The target is a DUF2917 domain-containing protein from Holdemania. Its site consists largely of strands and a loop, and the binder is a helical minibinder of 66 residues.

Target sequence: MRSAQDQIQLQQLRRLLLGSEQIEVSHDQLAFYAEGQNRRLVQSGNWLLVQPGTWIFFDQVISVQFEQRQDQIWMRLVSETGEWEAIIGDAQ

Starting binder: SLREYYREELRQKAEELRRAGTEAEAYAVLAAVQNGPYSKYVPAEDEDEFAALFIATIERLRREAQ

Predicted complex (target, then binder):
């Protein structure tokens, strides 16, 4: 149940993680190395974004969960407009 | 240097963001920064400052639309 804007942002997230290294999956965040720095994909208030960085992906976020299932990284997003999950990258 | 160049370019993007009158305009500025090479050249504190400004801008625009 993803809007066109959500699908665009999901593709941007996938693109960032594809170009990243050392992805560490936690229940509520991803830690990774990208664009010359260690970064985290985290919920900050009602936003899912990257710190440090200028990548801001989703608004109206209630909760987020990450899980590695086999070789794939899954994200479950609960927002004010709905709930969905998707593969966001590979656990390389 | 490319570092000083992109720091100045990011400051100009921040001014565009401050002048945004709609959420669509703010998102367009964000996309331009995300798709440019800024992350390679600007320090993390500049990136975080810009991200905070974006969030503040969206919150301002939502208040103004009420």
């Amino acid at each position: 149940m993803r809007s066109a804007q959500d699908q665009i942002q999901l593709q941007q997230l996938r693109r960032l993680l594809l170009g990243s290294e050392q992805i560490e999956v936690s229940h509520d965040q991803l830690a990774f190395y990208a664009e010359g720095q260690n970064r985290r994909l985290v919920q900050s208030g009602n936003w899912l974004l990257v710190q440090p960085g200028t990548w801001i992906f989703f608004d109206q976020v209630i909760s987020v969960q990450f899980e590695q299932r086999q070789d794939q990284i899954w994200m479950r997003l609960v927002s004010e407009t709905g709930e969905w999950e998707a593969i966001i990258g590979d656990a390389q | 240097s490319l570092r000083e160049y992109y720091r100045e370019e990011l400051r100009q993007k921040a001014e565009e963001l401050r002048r945004a009158g709609t959420e669509a305009e703010a998102y367009a500025v964000l996309a331009a920064v995300q798709n440019g090479p800024y992350s390679k050249y600007v320090p993390a504190e500049d990136e975080d400052e810009f991200a905070a400004l974006f969030i503040a801008t969206i919150e301002r625009l939502r208040r103004e639309a009420q």

Initially, binder helices 2, 3 and 4 gather around the target's Pro52–Ile56 loop, and helix 4 also covers target Trp47. All structures and binding outcomes here come from computation, not measurement. Each trial mutates the best design so far, called the baseline.

## Trial 1: G21T

Relative to the baseline, G21T makes the predicted interaction neither stronger nor weaker. Neither glycine nor threonine at this binder loop position keeps a contact with the target, and the mutation is dropped.

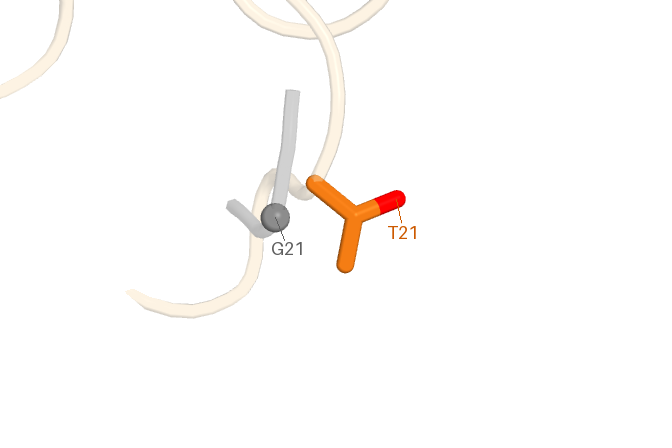
G21T, with the old side chain gray and the new one orange; target residues, otherwise blue, are too distant to appear. Each close-up shows one of several predicted models, with close polar atoms joined by dashes; the discussion ignores those that don't recur across predictions.

## Trial 2: A51N and R62H

A51N with R62H is worth a look, because it hardly moves predicted binding. On helix 4, Ala51 only grazes target Gly53 and Ile56, whereas Asn51 hydrogen-bonds to the Gly53 backbone and rests against Ile56. His62 loses the salt bridge to target Asp59, and binder Glu47 loses its bridge to target Arg39. Gains and losses may cancel; neither mutation is kept.

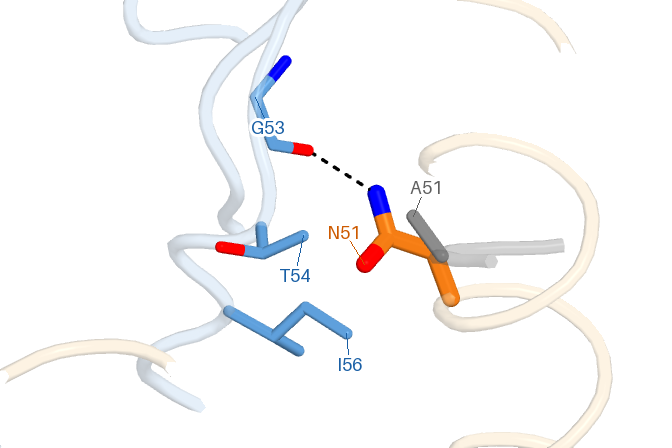
A51N beside target Gly53, Thr54 and Ile56.

## Trial 3: A44L

So, A44L versus the baseline: the variant is predicted to bind far more weakly. Leucine on helix 4 keeps alanine's contact with target Pro52 and adds Gln37, while binder Ser39 loses target Glu35. The extra bulk may disturb the neighbouring fit, and Ala44 stays.

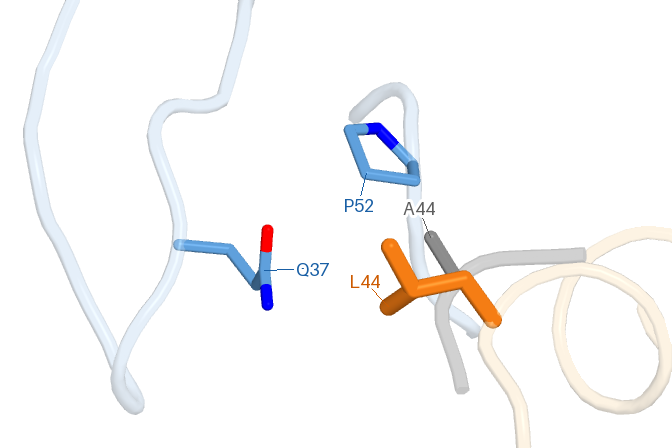
A44L beside target Gln37 and Pro52.

## Trial 4: F54L and R62Y

Our read on F54L with R62Y: probably a large loss in computed affinity. In the baseline, helix 4 lays Phe54 against target Trp47 and Ile56 and pairs Arg62 with target Asp59. The variant cannot be placed reliably and is dropped. Losing the aromatic ring, the charge or both could be responsible.

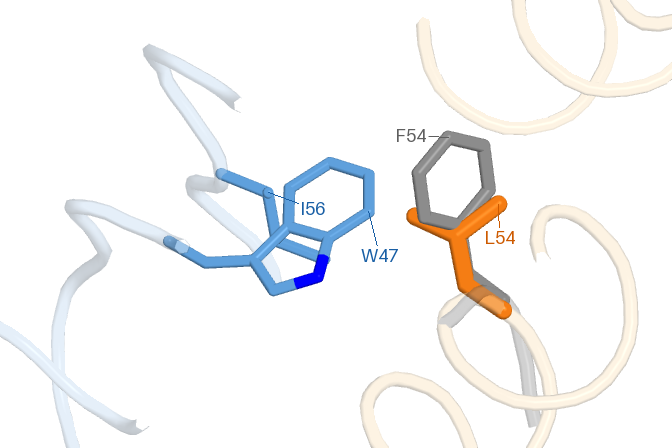
F54L overlaid on the baseline pose, with target Trp47 and Ile56.

## Trial 5: L30W and R62Y

Relative to the baseline, L30W with R62Y makes the predicted interaction far weaker. Leu30 on helix 2 normally touches target Ile56, where tryptophan may be too large, and tyrosine cannot reproduce Arg62's salt bridge to target Asp59. The variant has no dependable binding geometry, and the two effects cannot be separated. Both mutations are discarded.

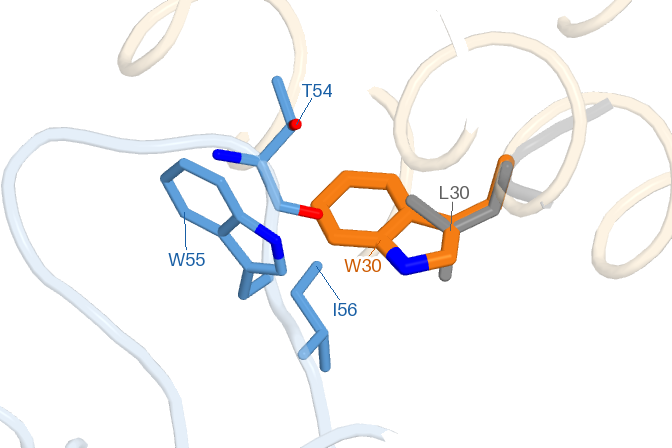
L30W overlaid on the baseline pose, with target Thr54, Trp55 and Ile56.

## Trial 6: D48E

D48E is worth a look, because it improves predicted binding. Glutamate on helix 4 keeps aspartate's charge and its contact with target Pro52 but gives up the hydrogen bond to the Gly53 backbone. Binder Lys40 now reaches target Glu35. The longer side chain may let the binder settle more comfortably, and the variant becomes the baseline.

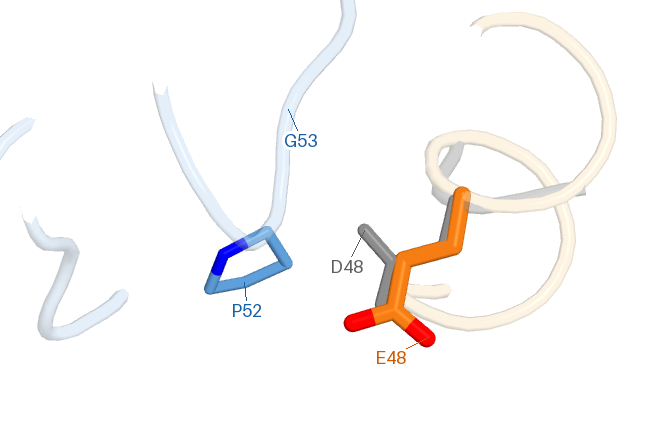
D48E beside target Pro52 and Gly53.

## Trial 7: E47Q

So, E47Q versus the baseline: they are predicted to bind about equally. Glu47 on helix 4 has a hydrogen bond to target Gln37 and a salt bridge to Arg39. Glutamine trades these for a hydrogen bond to Arg39 and still lies against target Gly53 and Thr54, suggesting that the charge is dispensable. The baseline is unchanged.

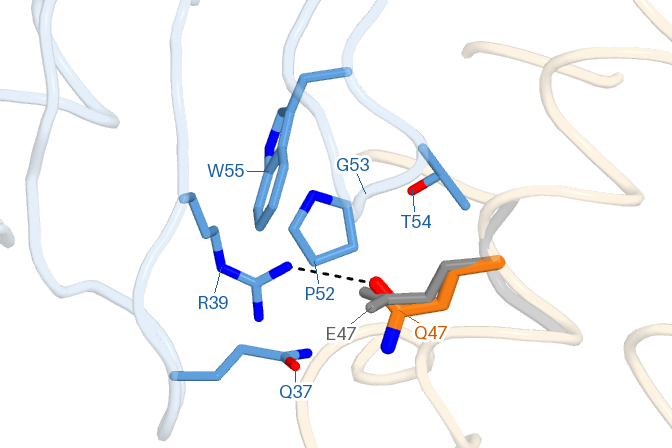
E47Q with target Gln37, Arg39 and Pro52 through Trp55.

## Trial 8: S39N

Our read on S39N: probably no real difference in predicted affinity. Ser39 on helix 3 touches target Glu35 and Trp55. Asparagine keeps both, hydrogen-bonds to the side chain and backbone of target Thr54, and bonds to target Arg39 through its own backbone. The cost of stripping water from these polar groups may offset the new bonds. The baseline stands.

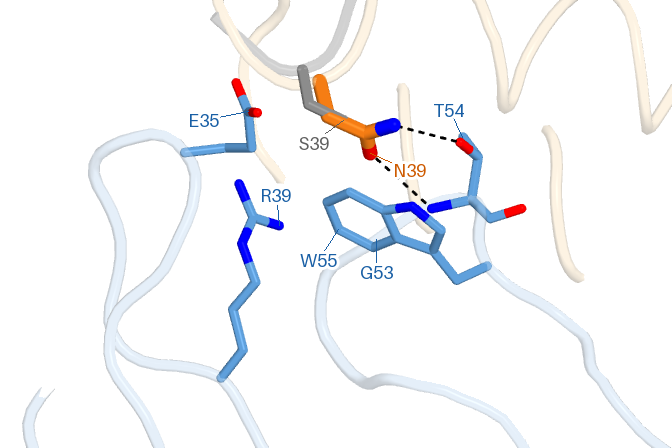
S39N with target Glu35, Arg39 and Gly53 through Trp55.

## Trial 9: E47Y

Relative to the baseline, E47Y makes the modelled interaction far weaker. Tyrosine retains only target Gly53, losing Gln37, Arg39 and Thr54, and binder Val33 and Gln34 also let go of Thr54. A bulky ring seems to fit poorly where glutamate and glutamine both serve, so it is rejected.

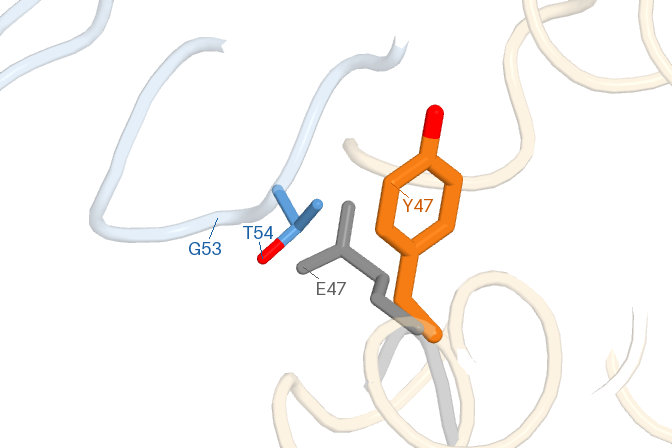
E47Y with target Gly53 and Thr54, the old binder overlaid on the new pose.

## Trial 10: S39Y

S39Y merits a look, because it sharply impairs predicted binding. Tyrosine gains a hydrogen bond to target Glu35 but loses serine's contact with target Trp55. The ring is probably too big to sit close to the loop, and the mutation is dropped.

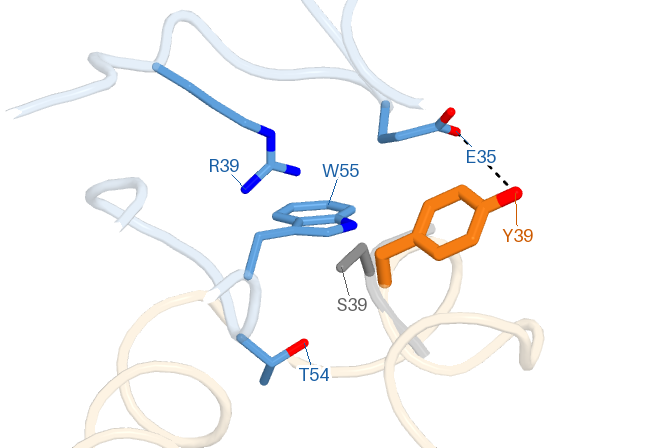
S39Y with target Glu35, Arg39, Thr54 and Trp55.

## Trial 11: S39L

So, S39L versus the baseline: the variant is expected to bind far more weakly. Its placement is too uncertain to tell what becomes of serine's contacts with target Glu35 and Trp55. Leucine is close in size to the tolerated asparagine, which suggests that polarity matters here as well as bulk. It is not kept.

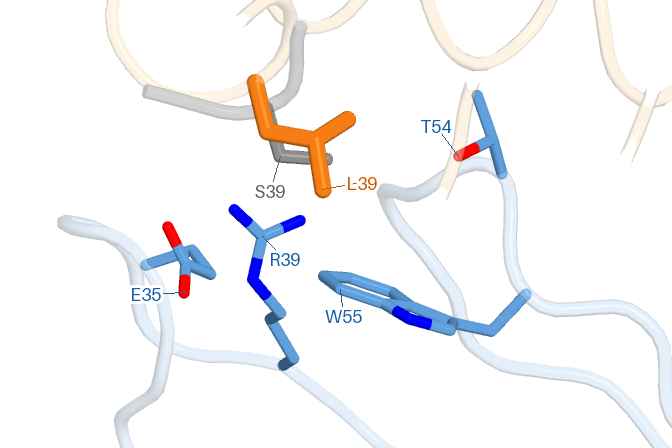
S39L with target Glu35, Arg39, Thr54 and Trp55.

## Trial 12: Y27R and I55V

Our read on Y27R with I55V: probably little change in computed affinity. Tyr27 on helix 2 only brushes target Gln5 and Trp47, while arginine forms a salt bridge with target Asp59. On helix 4, the smaller Val55 still meets Trp47, but Phe50 and Ala51 lose their contacts with the target loop. The new bridge may balance the lost packing; neither mutation is retained.

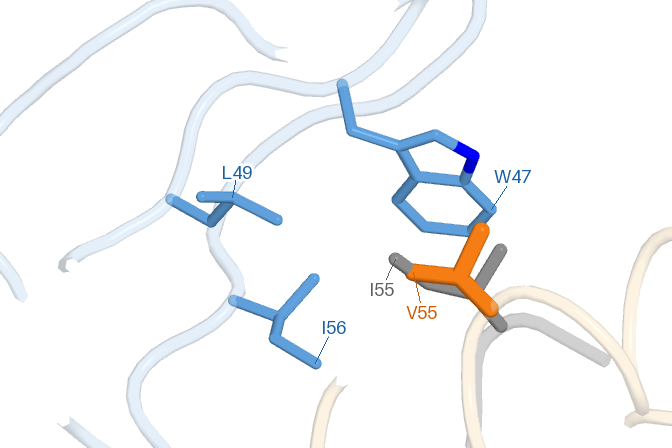
I55V beside target Trp47, Leu49 and Ile56.

## Trial 13: I58M

Relative to the baseline, I58M makes the predicted interaction stronger. Both residues sit against target Trp47 from helix 4, but flexible, unbranched methionine may follow the indole ring better. Elsewhere, binder Tyr27 settles against target Gln5, and binder Gln34 loses its hydrogen bond to the target Thr54 backbone. I58M joins D48E in the baseline.

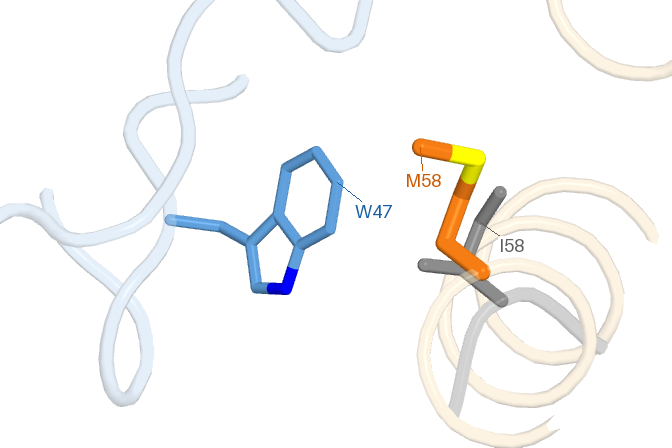
I58M beside target Trp47.

## Trial 14: E47Y and R62D

E47Y with R62D is worth a look, because it severely impairs predicted binding. The pair removes the helix 4 partners of two salt bridges, to target Arg39 and Asp59, and Asp62 might repel Asp59. No trustworthy pose emerges to check this. E47Y alone is already damaging in trial 9, so the share of R62D is unknown. Both are dropped.

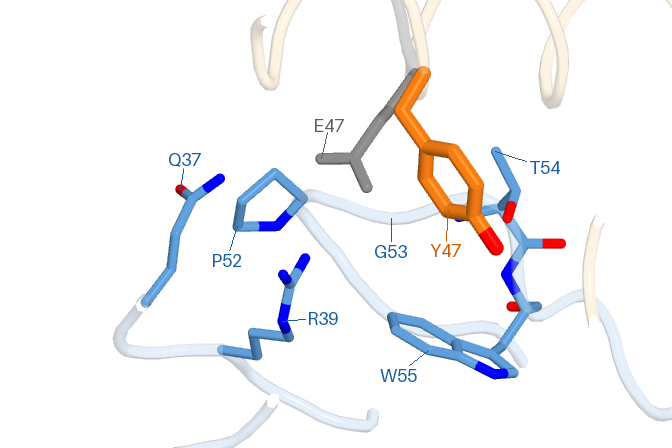
E47Y overlaid on the baseline pose, with target Gln37, Arg39 and Pro52 through Trp55.

## Trial 15: E48D

So, E48D versus the baseline: the variant is predicted to bind more weakly. Returning to aspartate keeps target Pro52 in contact and restores hydrogen bonds to the target backbone, from Asp48 to Gly53 and from Gln34 to Thr54. These contacts do not explain the loss, but the result agrees with trial 6. Glu48 stays.

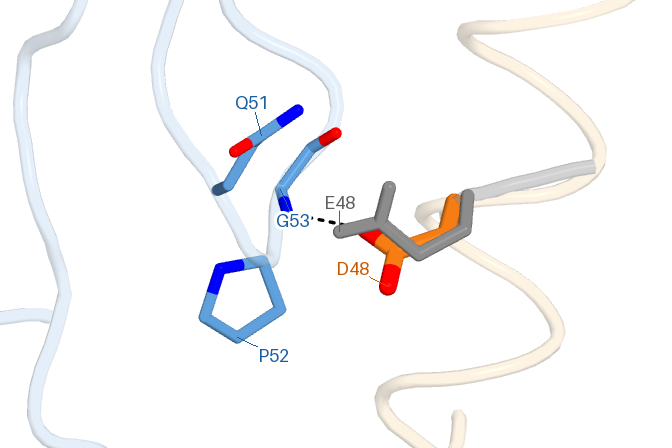
E48D beside target Gln51, Pro52 and Gly53.

## Trial 16: S39N and E47Q

Our read on S39N with E47Q: probably a gain in predicted affinity. Asn39 adds hydrogen bonds with target Thr54 and Arg39 to serine's contacts, while Gln47 replaces the salt bridge to Arg39 with a hydrogen bond. Each mutation alone makes little difference on the earlier baseline. Their shared partners suggest cooperation, although Met58 is now present and could also matter. Both are kept.

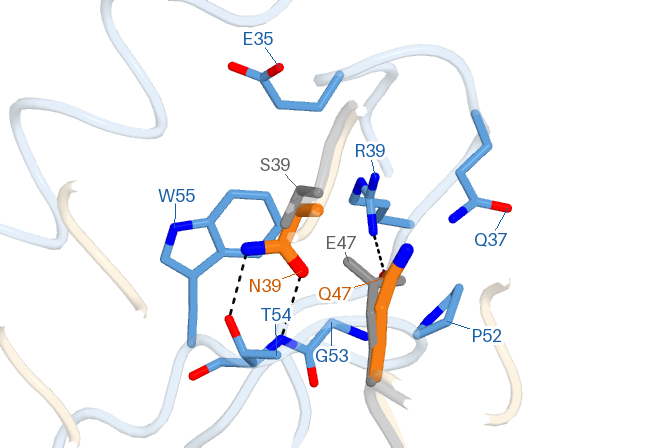
S39N and E47Q with target Glu35, Gln37, Arg39 and Pro52 through Trp55.

## The resulting design

The best design carries S39N, E47Q, D48E and I58M. It is predicted to bind far better than the starting binder, and its interface is modelled with confidence.

Final binder: SLREYYREELRQKAEELRRAGTEAEAYAVLAAVQNGPYNKYVPAEDQEEFAALFIATMERLRREAQ

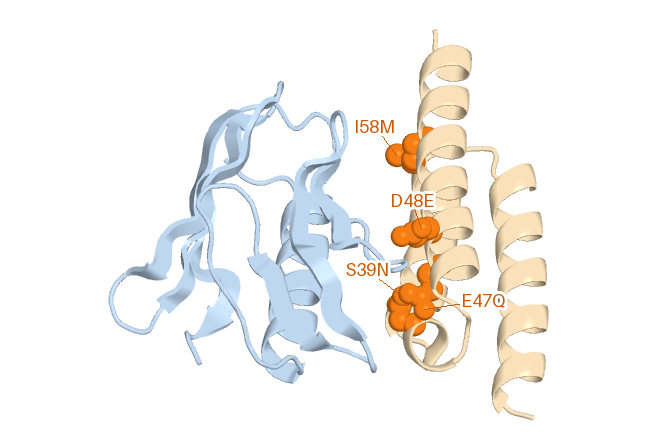
The final complex, with the target pale blue, the binder pale orange and the side chains that differ from the start as orange spheres.

## What this target wants

The predictions favor hydrophobic cover over target Trp47 and Ile56, supplied by binder Leu30, Ala51, Phe54, Ile55 and Met58, with methionine preferred to isoleucine at 58. Along the target loop, binder Val33 and Phe50 meet Thr54, and Gln34 meets Trp55. Beside target Pro52, the models prefer a small residue at binder position 44 and glutamate over aspartate at 48.

Around target Arg39 and Thr54, they favor neutral amides at binder positions 39 and 47 together. Binder Arg62 supplies a salt bridge to target Asp59, though no trial isolates its value and one variant fares about as well without it.

The predictions argue against leucine at 44, leucine or tyrosine at 39, and tyrosine at 47. L30W, F54L, R62Y and R62D are suspect, but appear only in pairs. Extra hydrogen bonds alone do not reliably improve predicted binding, so size and polarity at each position appear to be the better guide.